Redesigning an antibody Fv against TusC

The target is sulfurtransferase complex subunit TusC from Oceanospirillales: MMSEQRILIIVRHPPIGSSWVREALEAALVGAALGQSISLLFMGEGVLALLPDQQTGPLGQKGTGAMIDVLPLYDIEQIHVDQESLERLGLRQEQLNCETRLASPVNLITQHDLVLNF

The starting Fv, numbered sequentially along each chain, is: VH: QVHLVQSGSELKKPGASVKVSCKASGYTYKVSVFKWVRQAPGQGLEWMGWIIRNSGKPAYAQGFTGRFVFSLDTSVDTAFLEISSLKTEDTGIYYCATDGYYYDSSGYPRSNWFGVWGRGTLVTVSS VL: QSVLTQPPSASGTPGQSVNISCSGSSSLIASNLIYWYQQLPGTAPKLLIYRNDRRPSGVPDRFSGSKSDTSASLAISGLRSEDEADYYCATFDVSTQRDLFGGGTKLTVL

Backbone model:
């Protein structure tokens, strides 16, 4: 590979009731470990994954908070959140349990070579 | 842009303690991890370990699991390294490092693996 | 157990090229990303190469990195007297979540 791929991983599904968030984070960590440039965008109900881990559920109760915590060790610093999604859910960026950058999904998508939806 | 400001040099006797600070400066950016590196006089670089802002949990490299303690004060974006029961072999320069980010030529924000380093804090342990 | 091994010294003359090696097991080198740091005398380390072969902004293209299954190499072309420094390879071992430095290579420009 002569050039770095810019990969955007979009997380749209909530952290409780499915394994989508865990699968997205696993893809991010594996991609980064293989030398890919990984960015994350949380939008829709996926934004709920960035709240303090207060819930235990059948599929989302373990690991996702811990996975988000170690992203910087894998050089995944670009964690974006969709402003419209925050507003729709009545949330503020300051309520999130990690550093995020507000972003427009359309603008982010155009900046990446590959987009994976979860 | 983020930079790391470390506390000044320290002269200590064996058996004392020292606390080195590493303040992240950058009013619009919060760093996510601090790593600590030791360099003894005339020697190479050694990773001491890291501490993550979100969890506050430290991890220590082999050989640094006893007298060395990492901590954070997130209210002032400052990491600390405390060394207790100082020995003469603790003499060296202690660096903090964090992941940085910058905008590339197309305006895309990119993270770098440990591109931001403090200037180091000299700790001298001498009787 | 995991070790990154570098030659303790290297030398070259101005205008020529030098390679600095960084070796280890295939489980360490092939499976993880390699970084290179330059340390000029009396200064903090500076990142030269990240993720095997990529340069940060401001690092001249005469510095280049490459990797095989058990070895990484830093190449410096067009050698200059200001390149006289210590050079370290480094990695974050994803299997242990631990960082490693190589022992360092002192480059002398004659």
């Amino acid at each position: 590979m002569m050039s770095e791929q810019r990969i955007l991983i979009i997380v749209r599904h909530p952290p409780i009731g499915s394994s989508w968030v865990r699968e997205a984070l696993e893809a991010a960590l594996v991609g980064a470990a293989l030398g890919q440039s990984i960015s994350l965008l949380f939008m829709g109900e996926g934004v709920l994954a960035l709240l303090p881990d207060q819930q235990t559920g059948p599929l989302g109760q373990k690991g996702t908070g811990a996975m988000i915590d170690v992203l910087p060790l894998y050089d995944i610093e670009q964690i974006h959140v969709d402003q419209e999604s925050l507003e729709r859910l009545g949330l503020r960026q300051e309520q999130l349990n990690c550093e995020t950058r507000l972003a427009s999904p359309v603008n982010l998508i155009t900046q990446h070579d590959l987009v994976l939806n979860f | 842009q983020v930079h790391l400001v470390q506390s000044g040099s320290e002269l200590k006797k064996p058996g004392a303690s020292v606390k080195v600070s590493c303040k992240a400066s950058g009013y619009t950016y919060k760093v996510s991890v601090f790593k600590w590196v030791r360099q003894a006089p005339g020697q190479g670089l050694e990773w001491m370990g890291w501490i993550i802002r979100n969890s506050g949990k430290p991890a220590y490299a082999q050989g640094f699991t006893g007298r060395f303690v990492f901590s954070l004060d997130t209210s002032v974006d400052t990491a600390f390294l405390e060394i207790s029961s100082l020995k003469t072999e603790d003499t060296g320069i202690y660096y903090c490092a964090t992941d940085g980010y910058y905008y590339d030529s197309s305006g895309y924000p990119r993270s770098n693996w440990f591109g931001v380093w403090g200037r180091g804090t000299l700790v001298t342990v001498s009787s | 157990q995991s070790v990154l091994t570098q030659p303790p010294s290297a030398s070259g003359t101005p205008g020529q090229s030098v390679n600095i090696s960084c070796s280890g097991s295939s489980s360490l080198i092939a499976s993880n990303l390699i970084y290179w740091y330059q340390q000029l005398p009396g200064t903090a380390p500076k990142l030269l190469i990240y993720r095997n072969d990529r340069r940060p902004s401001g690092v001249p293209d005469r510095f280049s990195g490459s990797k095989s299954d058990t070895s990484a190499s830093l190449a410096i072309s067009g050698l200059r007297s200001e390149d006289e420094a210590d050079y370290y390879c480094a990695t974050f071992d994803v299997s242990t979540q631990r960082d490693l430095f190589g022992g360092g290579t002192k480059l002398t420009v004659l």

All structures and binding effects here are computed by a model rather than measured.

The first design is heavy-chain D99S+Y102D, and its predicted effect is positive. Asp99, in CDR-H3, presses against the target's Glu77, bringing two negative charges together. Serine replaces that contact with a hydrogen bond. Position 102 makes no lasting contact as either residue, so relief of the repulsion is the likelier explanation, though the swaps are not tested separately. This becomes the parent sequence.

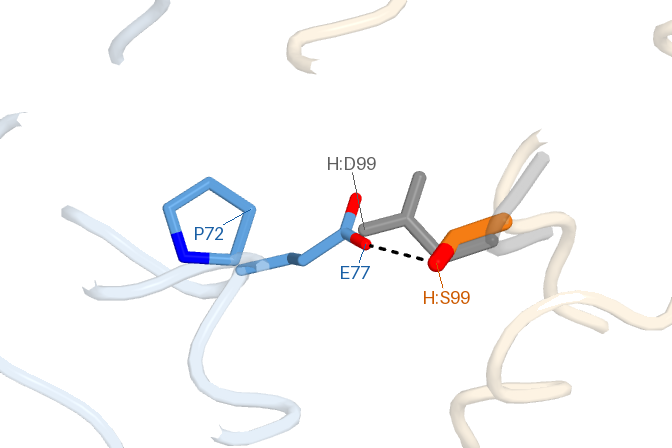
Heavy-chain D99S beside the target's Pro72 and Glu77, with the old side chain gray, the new one orange and target residues blue. Each close-up shows one of several predicted models, with close polar atoms joined by dashes; the description keeps to bonds found in a majority of the models.

Heavy-chain T28A+I52F has a negative predicted effect. Ile52 of CDR-H2 rests on the target's Asp69 and Val70, and phenylalanine extends the contact to Leu73. Position 28 stays clear of the target. Heavy-chain Arg53 gains a salt bridge to the target's Glu99, while heavy-chain Lys30 loses its backbone hydrogen bond there. The larger ring may unsettle the neighboring loops, but the cause is uncertain. The parent sequence stays.

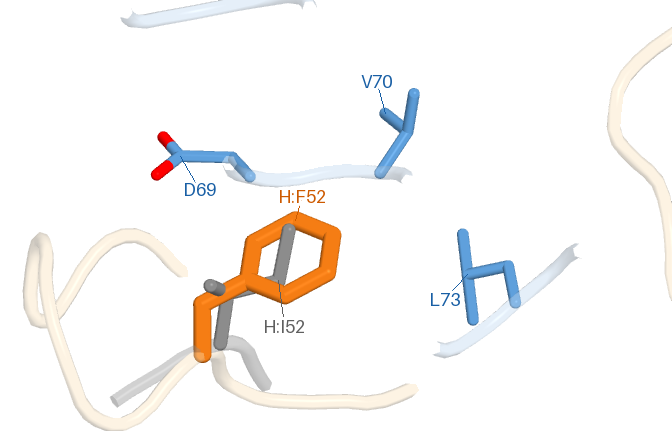
Heavy-chain I52F with the target's Asp69, Val70 and Leu73.

For heavy-chain P109V with light-chain D53S+V94F, the predicted effect is positive. In CDR-L3, Val94 lies against the target's Tyr74; phenylalanine keeps that contact, reaches Ala33 and adds a backbone hydrogen bond to Tyr74. Fuller coverage of this hydrophobic patch plausibly helps, although three swaps share the result. Heavy-chain Val109 sits on the target's Gln78 as proline did, and light-chain position 53 loses only a glancing contact with the target's Met2. All three are carried forward.

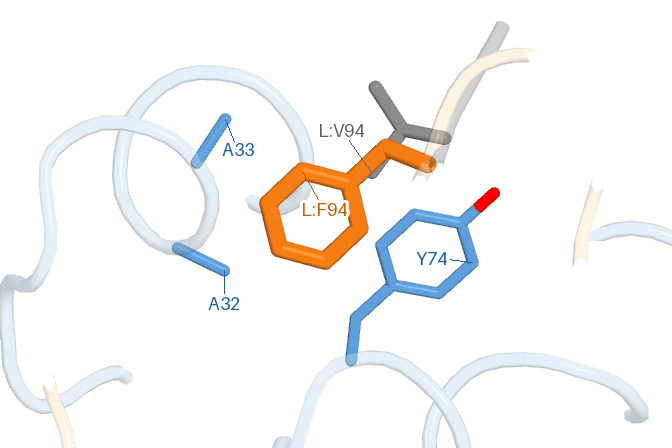
Light-chain V94F with the target's Ala32, Ala33 and Tyr74.

Combining heavy-chain Y29S with light-chain R54K gives a negative predicted effect. Tyr29 of CDR-H1 lies along the target's Arg101 and hydrogen-bonds to Gln78, whereas serine only grazes the target's Glu99. In CDR-L2, lysine preserves Arg54's salt bridge to the target's Glu4. The lost tyrosine contacts are the more visible change, but either swap could be responsible, and neither is kept.

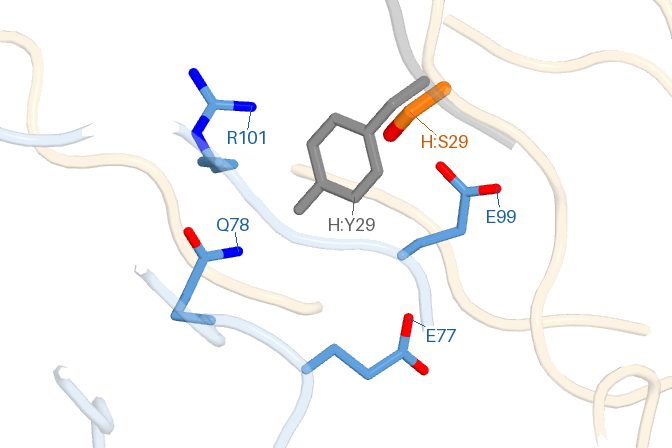
Heavy-chain Y29S with the target's Glu77, Gln78, Glu99 and Arg101.

Light-chain Q97M is predicted to be neutral. The CDR-L3 glutamine only brushes the target's Val70 and Tyr74. Methionine settles against Val70, but light-chain Phe94 loses its backbone hydrogen bond to Tyr74, so gain and loss may cancel. The parent sequence keeps glutamine.

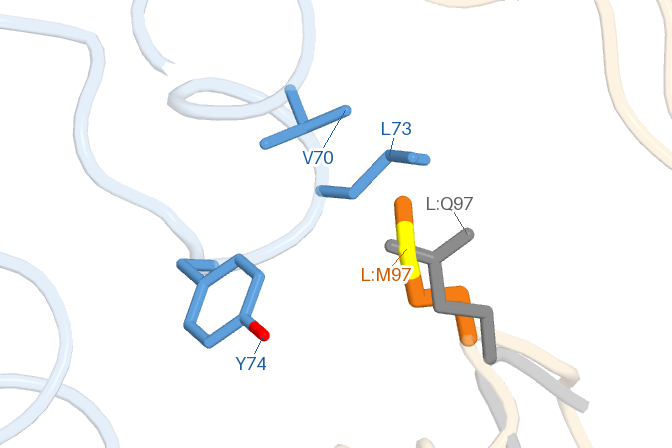
Light-chain Q97M with the target's Val70, Leu73 and Tyr74.

The predicted effect of heavy-chain Y108G+V109P with light-chain Q97H is negative. Tyr108, only lightly touching the target's Gln111 in this parent sequence, becomes a glycine with no lasting contact. Proline at 109 leaves the target's Gln78 and just reaches Ser37. Light-chain His97 does gain contacts, nestling against the target's Val70, Leu73 and Tyr74 and hydrogen-bonding to Tyr74. Adjacent glycine and proline could reshape CDR-H3 enough to outweigh this. The swaps are dropped.

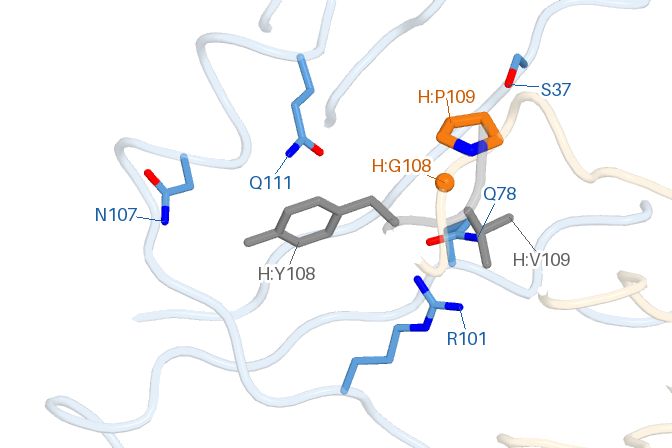
Heavy-chain Y108G+V109P with the target's Ser37, Gln78, Arg101 and Gln111.

Heavy-chain Y101Q with light-chain R54L leaves predicted binding about the same. Tyr101 of CDR-H3 gives up its packing and hydrogen bond with the target's Glu77, and Leu54 cannot form arginine's salt bridge to the target's Glu4. New hydrogen bonds from heavy-chain Tyr108 to the target's His112 and from light-chain Arg51 to the target's Gln36 backbone may compensate. Neither original side chain appears indispensable, but the parent sequence retains both.

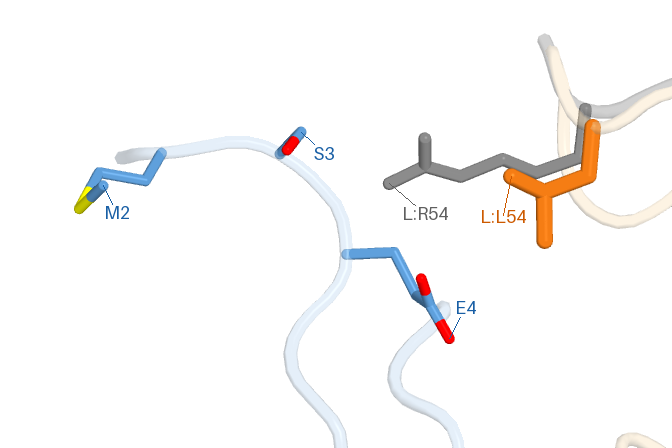
Light-chain R54L with the target's Met2, Ser3 and Glu4.

With light-chain F94Y, the predicted effect is again neutral. Tyrosine keeps phenylalanine's contacts with the target's Ala33 and Tyr74, and adds packing on Ala32 and a hydrogen bond to its backbone. That bond may merely repay the cost of taking a hydroxyl out of water. Either ring seems to suit the site, and phenylalanine stays.

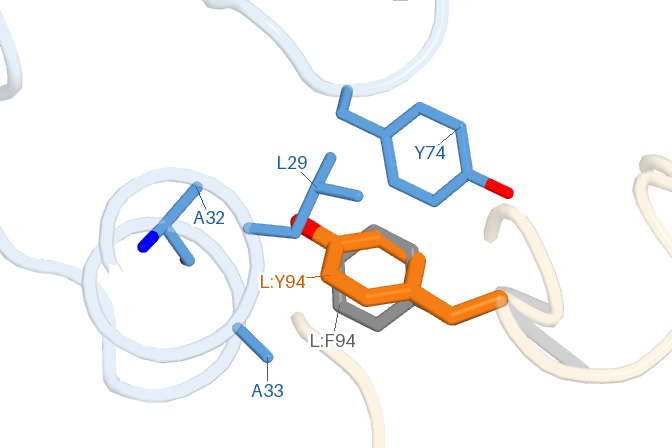
Light-chain F94Y with the target's Leu29, Ala32, Ala33 and Tyr74.

Heavy-chain N54H+S99K with light-chain R54H is negative in its predicted effect. Heavy-chain His54 keeps asparagine's contact with the target's Cys98, adding Asp69 and a hydrogen bond to the Asn97 backbone. Lys99 replaces serine's hydrogen bond with salt bridges to the target's Asp75 and Glu77, and also bonds to the Pro72 backbone. Light-chain His54 trades the salt bridge to the target's Glu4 for a hydrogen bond. These mostly richer contacts do not explain the result, though burying a long, charged lysine could be costly. The parent sequence is unchanged.

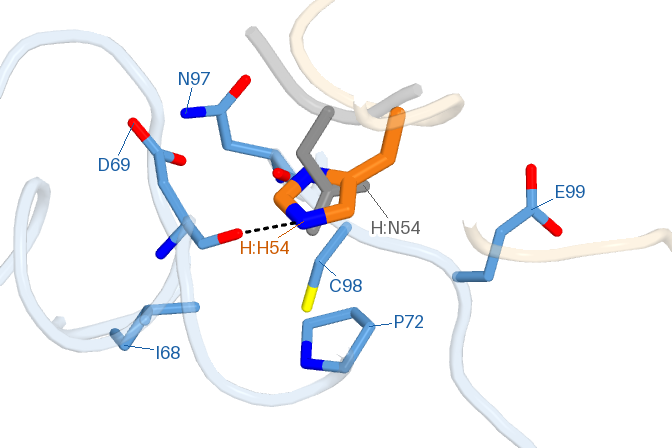
Heavy-chain N54H with the target's Asp69, Asn97 and Cys98.

Heavy-chain W113S has a strongly positive predicted effect. The bulky CDR-H3 tryptophan makes only marginal contact with the target's Asp75, while with serine the backbone at 113 hydrogen-bonds to it. Along the same loop, Ser111 gains a hydrogen bond to the target's Asp75 backbone, Arg110 to the target's Ser37, and Tyr108 to the target's His112. Light-chain Arg51 loses its contacts with the target's Glu4 and Gly35. This single swap accounts for the gain, probably because removing the indole lets the loop seat more closely. It joins the parent sequence.

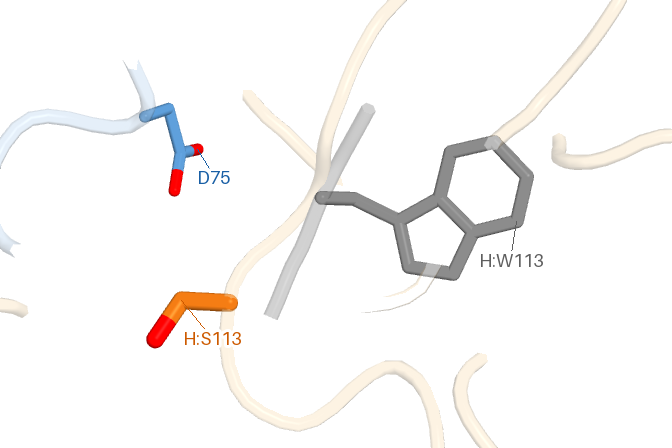
Heavy-chain W113S at the target's Asp75, with the old binder laid onto the new pose.

Next, heavy-chain Y29N+I52M+N112S makes little predicted difference. Asn29 retains only a trace of tyrosine's packing on the target's Glu99 and Arg101. Met52 keeps isoleucine's contact with the target's Asp69 and exchanges Val70 for Pro72 and Leu73, while position 112 skims the target's Asp75 as either residue. A new hydrogen bond from heavy-chain Ser55 to Asp69 may help offset the losses. Tyr29 evidently can be replaced in some settings, but none of these swaps is adopted.

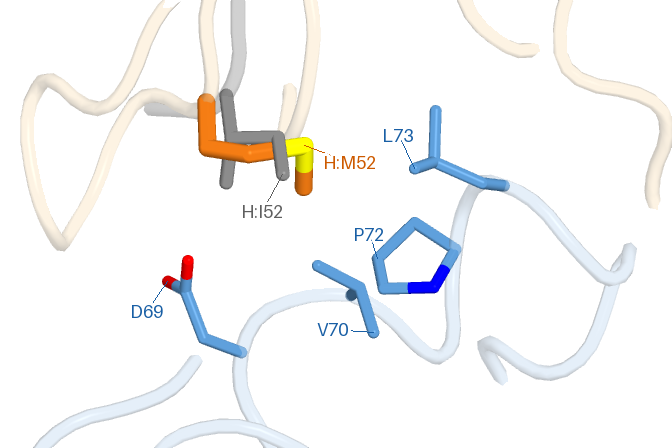
Heavy-chain I52M with the target's Asp69, Val70, Pro72 and Leu73.

For heavy-chain R110L+S113L with light-chain R54A, the predicted effect is strongly negative. Both arginines lose their salt bridges to the target's Glu4, although light-chain Arg51 picks one up, and the hydrogen bond from position 110 to the target's Ser37 disappears. Leu113 loses the backbone bond to the target's Asp75, and heavy-chain Ser99 lets go of the target's Glu77. Since light-chain Arg54 was replaced earlier without a net loss, suspicion falls on the heavy-chain leucines, or on removing both arginines together. The parent sequence stands.

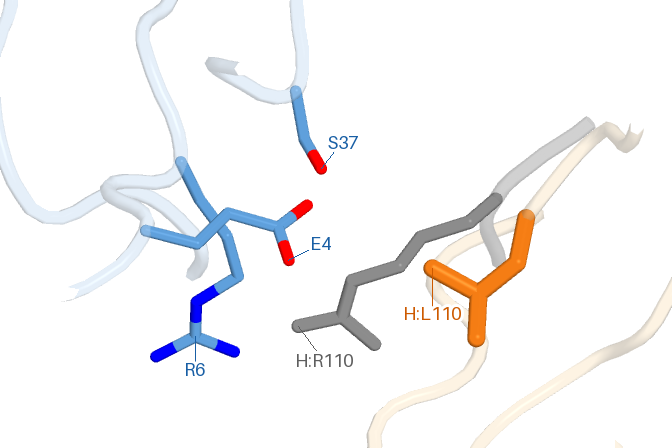
Heavy-chain R110L with the target's Glu4, Arg6 and Ser37.

Heavy-chain D102Y+V109P restores two starting residues, and the predicted effect is negative. Position 102 still makes no lasting contact, and proline rests on the target's Gln78 as valine does. Light-chain Arg51 shifts its salt bridge from the target's Asp75 to Glu4. The direct contacts offer little explanation, so loop shape or overall charge may be involved. Asp102 and Val109 remain.

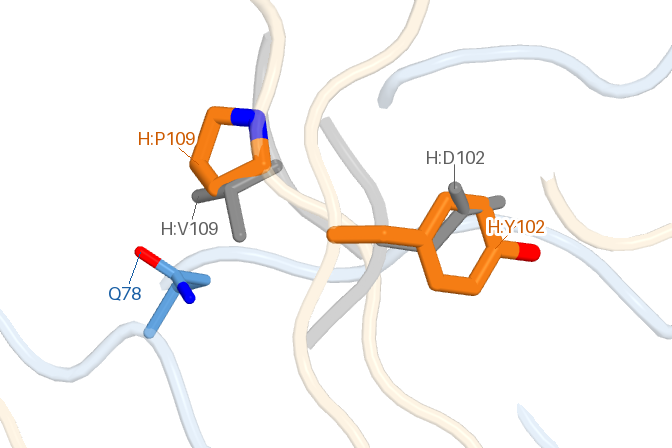
Heavy-chain D102Y+V109P with the target's Gln78.

Heavy-chain Y108Q with light-chain F92N+Q97Y produces a strongly negative predicted effect. Here Tyr108 spreads across the target's Arg6, Ser37 and His112, whereas glutamine offers only a hydrogen bond to Gln111. In CDR-L3, Phe92 covers the target's Leu73 and Tyr74, and asparagine reduces this to a hydrogen bond with Tyr74. Tyr97 exchanges glutamine's hydrogen bond for packing on the target's Val70 and Tyr74. Losing two well-seated rings is the likely cost, though their shares cannot be separated. The swaps are discarded.

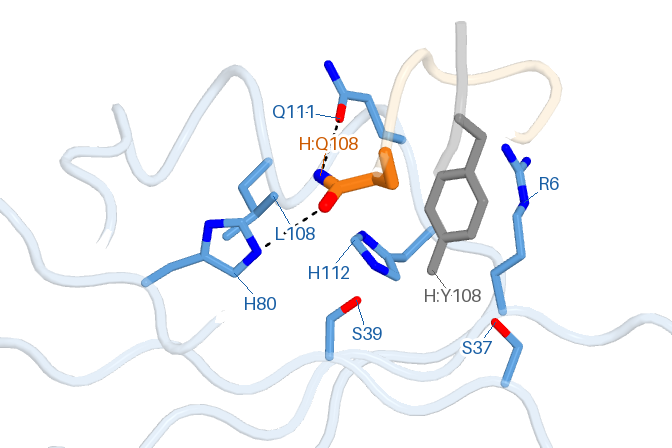
Heavy-chain Y108Q with the target's Arg6, Ser37, Gln111 and His112.

The best design overall carries heavy-chain D99S+Y102D+P109V+W113S and light-chain D53S+V94F. It is predicted to bind far better than the starting Fv, with a confidently modelled interface: VH: QVHLVQSGSELKKPGASVKVSCKASGYTYKVSVFKWVRQAPGQGLEWMGWIIRNSGKPAYAQGFTGRFVFSLDTSVDTAFLEISSLKTEDTGIYYCATSGYDYDSSGYVRSNSFGVWGRGTLVTVSS VL: QSVLTQPPSASGTPGQSVNISCSGSSSLIASNLIYWYQQLPGTAPKLLIYRNSRRPSGVPDRFSGSKSDTSASLAISGLRSEDEADYYCATFDFSTQRDLFGGGTKLTVL

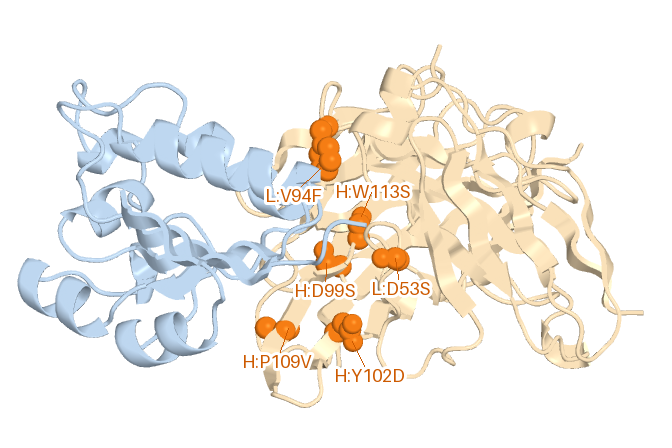
The final complex, with the target pale blue, the binder pale orange and side chains that differ from the start as orange spheres.

Against TusC, the predictions favor small polar residues at heavy-chain 99 and 113, facing the target's Glu77 and Asp75, with Ser113 the best-supported gain. They favor hydrophobic cover for the helical stretch from the target's Val70 to Tyr74, supplied by heavy-chain Trp50 and Ile52, light-chain Phe92, and phenylalanine or tyrosine at light-chain 94. On evidence from combined swaps, they also favor heavy-chain Tyr108 against the target's Arg6 and His112, valine beside it, and heavy-chain Arg110 reaching the target's Glu4 and Ser37.

The predictions argue against bulk at heavy-chain 113 and, less directly, against either charge at heavy-chain 99, proline at heavy-chain 109, and stripping the rings from heavy-chain 108 and light-chain 92. Extra contacts alone often bring no predicted gain; room for CDR-H3 to settle against the target appears to matter more.